# Substitutions in a minibinder against a uracil-DNA glycosylase-like protein

The target is a uracil-DNA glycosylase-like domain-containing protein.

Target sequence: MTKEVHHIEPVFDENSRILILGSFPSVKSREGNFFYHHPQNRFWKVIAAVTGCEIPCTIEEKKTLLLKNRIAIWDVIASCEIEGSSDSSIKNVVPNDIDRILNMGKIENIYTNGGTASRLYRKYCQKKTGMEDVKLPSTSPANASYSLERLVKEWHIITG

Starting binder sequence: SLYEFLKSYFIQRNGDPELVEEVYFDFEAYLSSRGLSVEKDNFTREEILSIFKEFLKKDYGIQ

Predicted structure:
């Protein structure tokens, strides 16, 4: 049994208008110590395109892009236990306390990056927060059905 | 193991080996959302593969 812990602090401030949630950081994101670090994940390209900004390269540029556009990010899961990689369900899920961000008082919408994030948000977080999520197509490279152009089209709703 | 079985299938379908852990995590979340789990439901390989194919098509567009 391996306990996996989310070490990455959320990005938000008092001006954040929307919150974007993933499910749990990938191995690459945990190794790179920041959200959506996998070089093939399209998240940063998508955010840059929908906000009309340059694609950020450094962690500080990524944080600046989010905050100046009033975007908060986090993930649903703080920790979970995986009983061997082969034969277990996700167990002992500890969700992040989303109200930590919502208590800043300005979040108007919660978006989930992909179906897994949406399923986990609805299971573990929605009753406490009282807010429904808006599911967006996943920016993960695993989502083979979505080109960058198609992702940008769908993700434009976050600018509303 | 079911993990190794499903991993082999994913790679056979030209899945990126680097994505296996993410895909399997997502699959477990998919099962859980349907009230199922690999531990409790004692799936045959045929049964779990059928569900896995459905998941891959639905969430990733993989045939």
């Amino acid at each position: 049994m391996t306990k996996e812990v989310h070490h990455i602090e959320p990005v938000f401030d008092e001006n954040s208008r929307i919150l974007i949630l993933g499910s749990f950081p990938s191995v690459k994101s945990r190794e790179g110590n920041f959200f959506y670090h996998h070089p093939q994940n399209r998240f940063w390209k998508v955010i840059a395109a929908v906000t009309g900004c340059e694609i950020p390269c450094t962690i500080e540029e990524k944080k600046t892009l989010l905050l100046k556009n009033r975007i908060a990010i986090w993930d649903v899961i703080a920790s979970c236990e995986i009983e061997g990689s082969s034969d277990s369900s996700i167990k002992n899920v500890v969700p992040n306390d989303i109200d930590r961000i919502l208590n800043m008082g300005k979040i108007e919408n919660i978006y989930t990056n992909g179906g897994t994030a949406s399923r986990l948000y609805r299971k573990y977080c929605q009753k406490k927060t009282g807010m429904e999520d808006v599911k967006l197509p996943s920016t993960s490279p695993a989502n083979a059905s979505y080109s960058l152009e198609r992702l940008v089209k769908e993700w434009h709703i976050i600018t509303g | 193991s079911l993990y190794e079985f499903l991993k082999s299938y994913f790679i056979q379908r030209n899945g990126d080996p680097e994505l296996v852990e993410e895909v399997y995590f997502d699959f477990e979340a998919y099962l859980s959302s349907r009230g199922l789990s690999v531990e409790k439901d004692n799936f045959t390989r045929e049964e779990i593969l059928s569900i896995f194919k459905e998941f891959l098509k639905k969430d990733y567009g993989i045939q």

Every structure and binding outcome here is predicted, and none comes from measurement.

1. What happens when binder lysine 58 changes to glutamate? Prediction: The modelled interface improves, and this candidate becomes the baseline, the design on which further substitutions are made and judged. Lys58, in helix 3, puts a positive charge near target Arg119. Glutamate replaces that likely repulsion with a salt bridge.

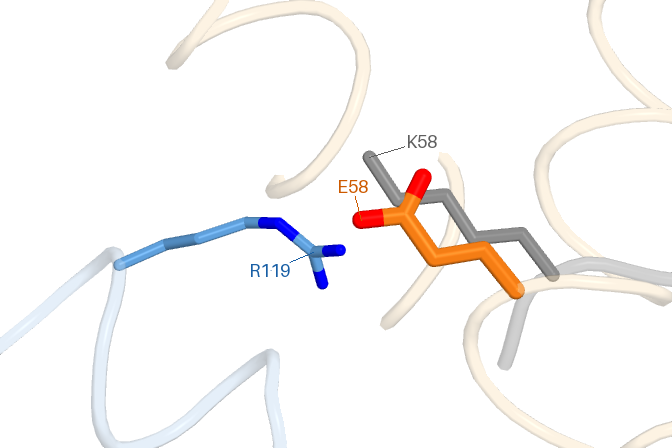
Lysine 58 to glutamate, with the old side chain in gray, the new one in orange and target Arg119 in blue. These views use one predicted model apiece and draw its polar contacts as dashes; a bond that most other predictions lack is treated as absent in the text.

2. How does glutamate 28 to glutamine, in helix 2, fare? Prediction: The modelled interface deteriorates, so the baseline stands. Both side chains rest against target Ser89 and Ile90, but glutamine trades hydrogen bonds to their backbone for one to that of Ser88. The charged carboxylate may be the better partner for this stretch.

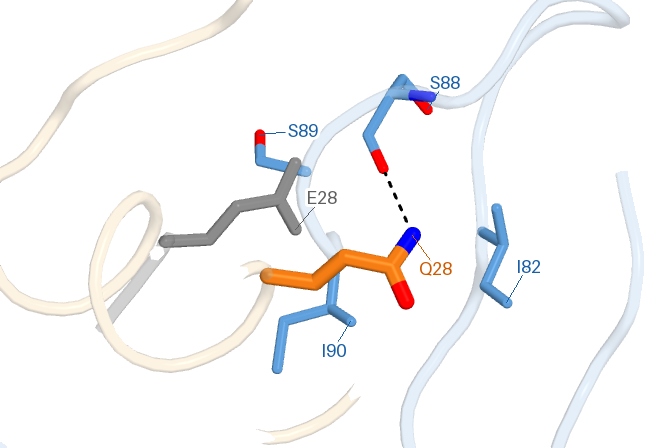
Glutamate 28 to glutamine, with target Ile82, Ser88, Ser89 and Ile90.

3. What follows from glycine 61 to serine, in the binder's tail? Prediction: The modelled interface deteriorates, and glycine stays. Serine adds a hydrogen bond to target Ser145, but binder Tyr60 loses its backbone bond to that residue, apparently a poor exchange.

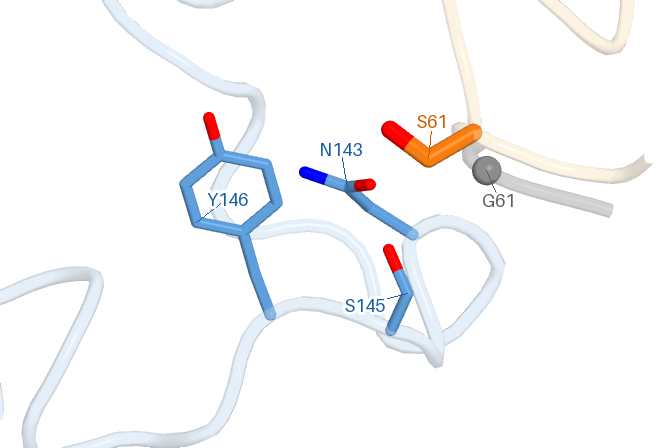
Glycine 61 to serine, with target Asn143, Ser145 and Tyr146.

4. What does glutamate 28 to methionine do? Prediction: The candidate is dropped because the modelled interface deteriorates. Methionine still lies against target Ser89 and Ile90 but makes no hydrogen bonds to their backbone. Together with the glutamine result, this suggests that filling the space is not enough.

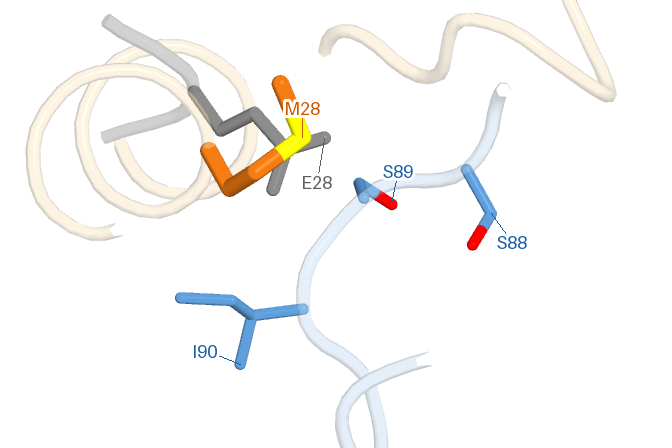
Glutamate 28 to methionine, with target Ser88, Ser89 and Ile90.

5. What if glutamate 18 to arginine is combined with aspartate 59 to proline? Prediction: The modelled interface deteriorates sharply, and neither is kept. In the baseline, binder Glu18 grazes target Lys28 and His38, while binder Asp59 forms a salt bridge with target Arg119. The candidate cannot be placed reliably. Proline removes the charge and may disrupt helix 3, but the two substitutions' effects cannot be separated.

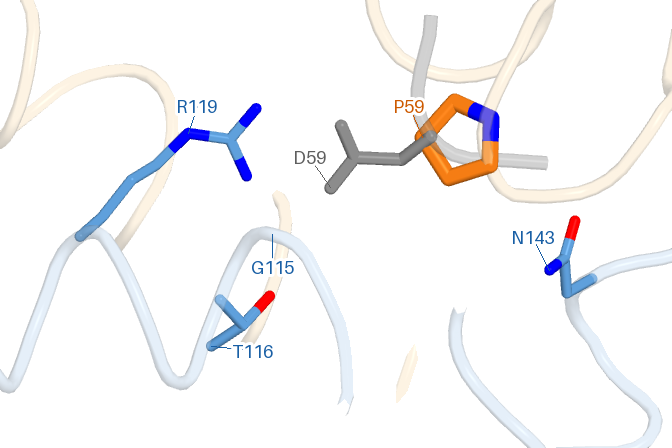
Aspartate 59 to proline, overlaid on the baseline pose, with target Gly115, Thr116, Arg119 and Asn143.

6. How does alanine 29 to serine, in helix 2, compare? Prediction: The modelled interface deteriorates, so alanine remains. Ala29 sits against target Leu120, which serine only brushes, and binder Glu58 loses its salt bridge. A polar hydroxyl probably suits the leucine's nonpolar surface poorly.

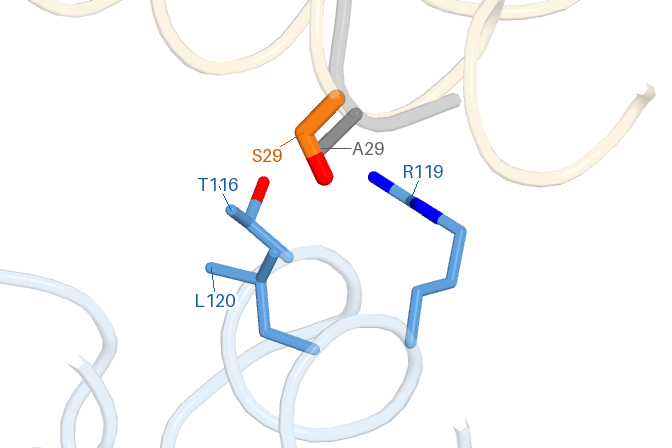
Alanine 29 to serine, with target Thr116, Arg119 and Leu120.

7. What comes of pairing tyrosine 30 to methionine with tyrosine 60 to leucine? Prediction: Both tyrosines stay, as the modelled interface deteriorates. Position 30 still touches target Arg119, and position 60 still touches target Ala142 and Asn143. Elsewhere some hydrogen bonds form and others vanish, including the one from binder Asp26 to target Thr116. These mixed changes offer no clear explanation and single out neither substitution.

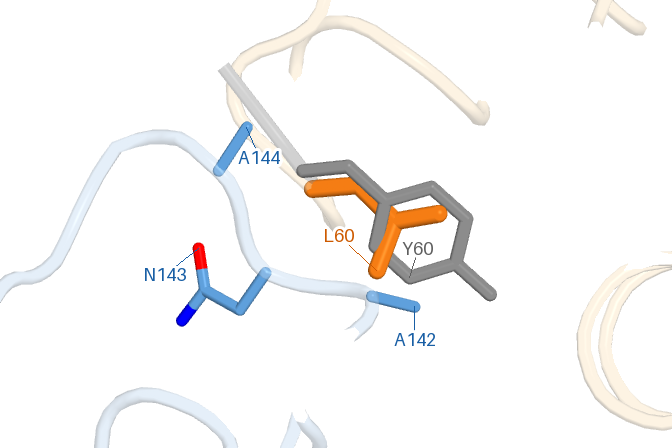
Tyrosine 60 to leucine, with target Ala142, Asn143 and Ala144.

8. What is the effect of glutamate 58 to arginine? Prediction: The modelled interface deteriorates greatly, and glutamate is retained. The salt bridge with target Arg119 gives way to a glancing contact. Both lysine and arginine fare worse than glutamate here, which points to a preference for negative charge.

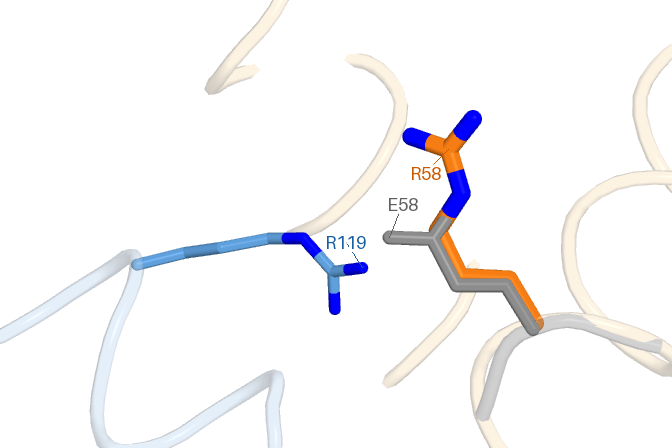
Glutamate 58 to arginine, with target Arg119.

9. What happens with aspartate 59 to histidine, in helix 3? Prediction: The modelled interface deteriorates severely, leaving the baseline in place. Aspartate pairs with target Arg119, whereas the histidine candidate has no dependable bound arrangement. Lost charge or added bulk could be responsible.

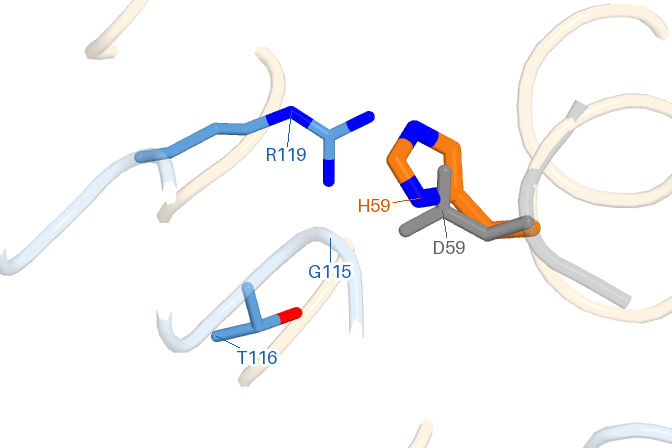
Aspartate 59 to histidine, overlaid on the baseline pose, with target Gly115, Thr116 and Arg119.

10. How does aspartate 26 to methionine, in helix 2, fare? Prediction: The modelled interface improves, and methionine joins the baseline. It gives up aspartate's hydrogen bond to target Thr116 but stays against that residue and also reaches Ser23. Binder Phe25 shifts from target Thr116 to Cys80 and Ile82. The added packing seems to outweigh the contacts lost.

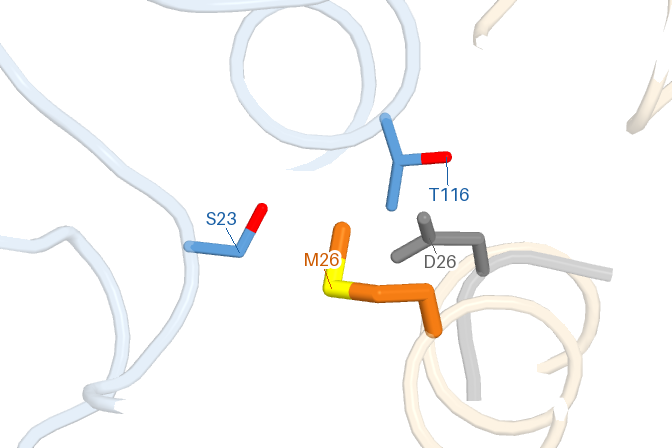
Aspartate 26 to methionine, with target Ser23 and Thr116.

11. What does serine 32 to aspartate, further along helix 2, do? Prediction: This candidate becomes the baseline, since the modelled interface improves. Serine already makes a backbone hydrogen bond with target Lys123 and a hydrogen bond to Tyr124. Aspartate keeps both, settles against target Ile90 and Tyr124, and adds a salt bridge with Lys123, a plausible source of the gain.

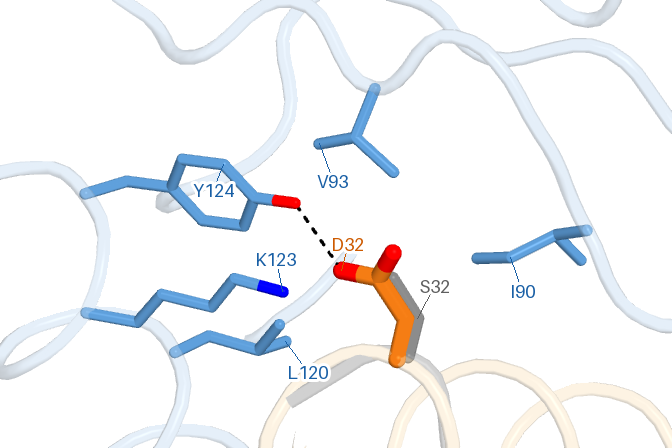
Serine 32 to aspartate, with target Ile90, Val93, Leu120, Lys123 and Tyr124.

12. What follows from leucine 2 to phenylalanine, in helix 1? Prediction: The modelled interface is essentially unchanged, and leucine stays. Either residue touches target Asp87 and makes a backbone hydrogen bond with it, so the ring appears to add little.

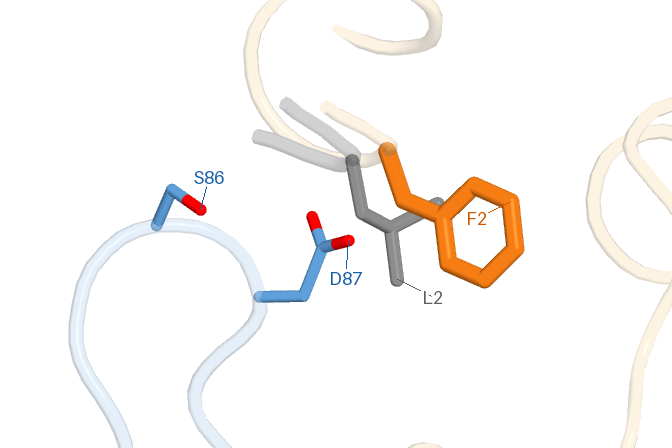
Leucine 2 to phenylalanine, with target Ser86 and Asp87.

13. How does serine 33 to lysine, in helix 2, compare? Prediction: The modelled interface deteriorates steeply, and the substitution is discarded. Serine fits against target Arg119 and Leu120, while the lysine candidate has no trustworthy placement. A long, positive side chain may crowd this spot and repel the arginine.

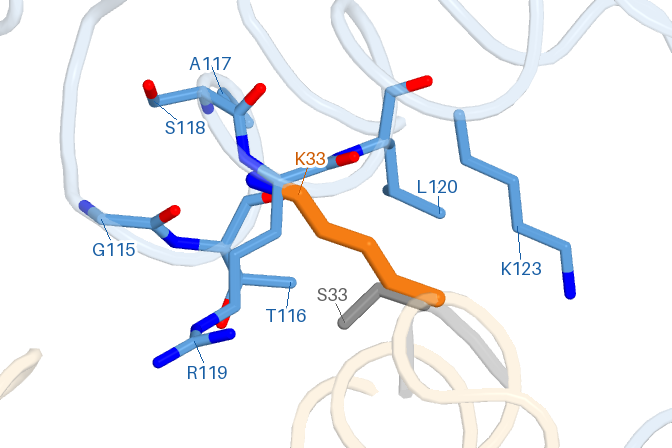
Serine 33 to lysine, overlaid on the baseline pose, with target Gly115 through Leu120 and Lys123.

14. What is the effect of methionine 26 to glutamine? Prediction: The modelled interface deteriorates, so methionine remains. Its packing against target Ser23 and Thr116 is replaced by a hydrogen bond to Ser23. With both aspartate and glutamine trailing methionine, nonpolar contact looks more valuable here than hydrogen bonding.

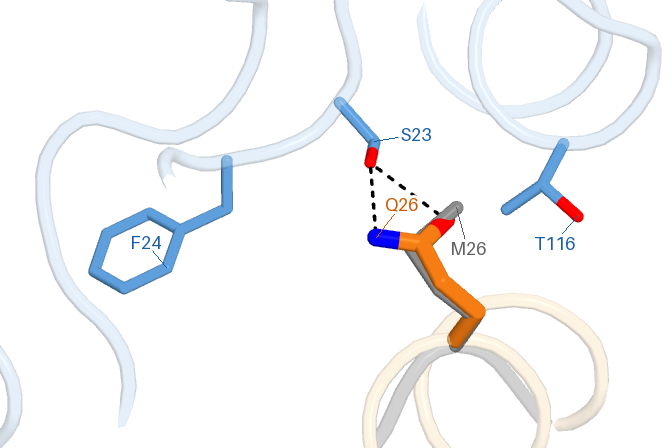
Methionine 26 to glutamine, with target Ser23, Phe24 and Thr116.

15. What if glutamate 22 to aspartate accompanies serine 33 to alanine, both in helix 2? Prediction: The modelled interface improves, and both enter the baseline. Binder Glu22 only skims target Ser26 and His38, whereas the shorter aspartate nestles against Ser26 and Val27 and hydrogen-bonds to the Val27 backbone. Binder Glu21 also gains contact with that valine. Alanine keeps serine's contacts with target Arg119 and Leu120. The new contacts cluster around position 22, but either substitution could supply the gain.

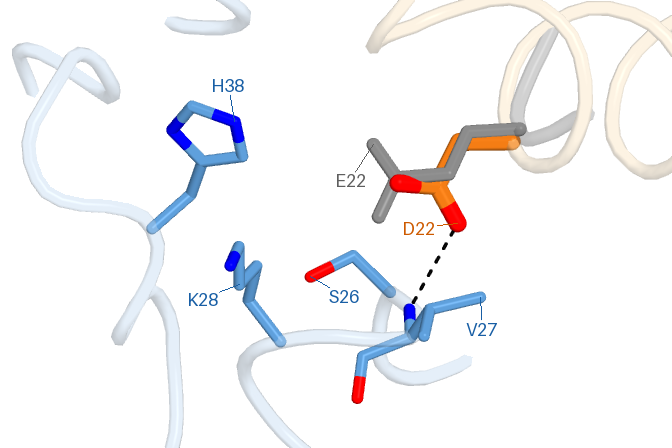
Glutamate 22 to aspartate, with target Ser26, Val27, Lys28 and His38.

16. What happens with glutamate 21 to aspartate, in helix 2? Prediction: The modelled interface holds about level, and the baseline is kept. The shorter side chain loses its touch on target Val27 and finds no lasting replacement, suggesting that this contact matters little.

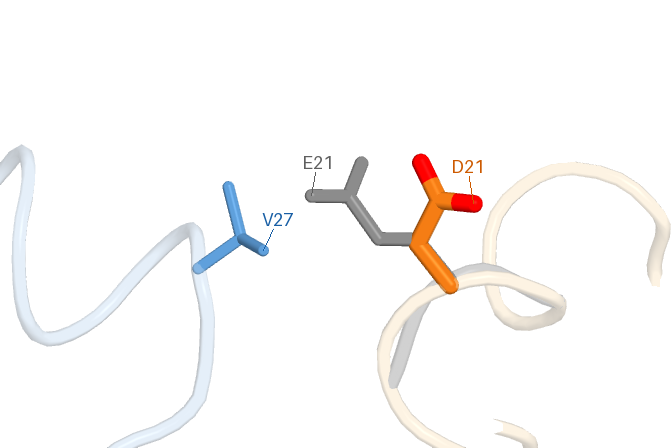
Glutamate 21 to aspartate, with target Val27.

The best design is candidate 15, whose modelled interface is confidently predicted and improves greatly on the start. It carries glutamate 22 to aspartate, aspartate 26 to methionine, serine 32 to aspartate, serine 33 to alanine and lysine 58 to glutamate.

Final binder sequence: SLYEFLKSYFIQRNGDPELVEDVYFMFEAYLDARGLSVEKDNFTREEILSIFKEFLKEDYGIQ

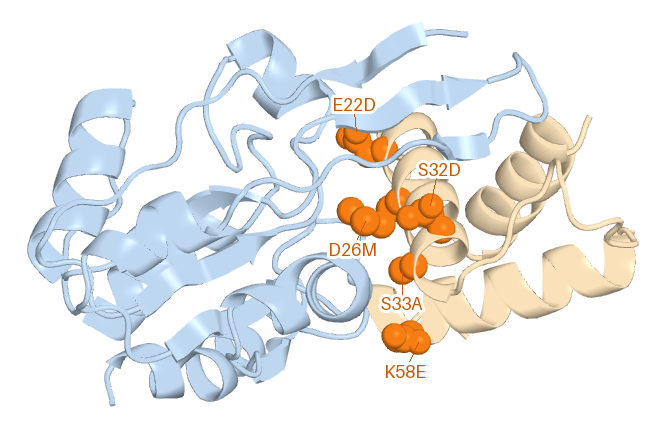
The final complex, with the target pale blue, the binder pale orange and side chains that differ from the start as orange spheres.

The predictions favor acidic binder residues facing the target's basic helix: Glu58 opposite Arg119, and Asp32 opposite Lys123. They also favor keeping binder Asp59, which in the final model hydrogen-bonds to target Thr116, and binder Glu28, which bonds to target Ser88 and the Ser89 backbone.

Along helix 2, the preferred side chains are nonpolar methionine at 26 and small residues at 29 and 33, with Asp22 and Ala33 supported only as a pair. Binder Phe25 occupies a hydrophobic patch of target Phe24, Cys80, Ile82 and Ile90, though no candidate varies it. Binder Leu2, Tyr3 and Tyr60 add backbone hydrogen bonds to target loops.

The predictions weigh most heavily against positive charge at binder positions 33 and 58 and against replacing Asp59. They also disfavor neutral replacements for Glu28, polar residues at 26 or 29, serine at 61, and exchanging Tyr30 and Tyr60 together.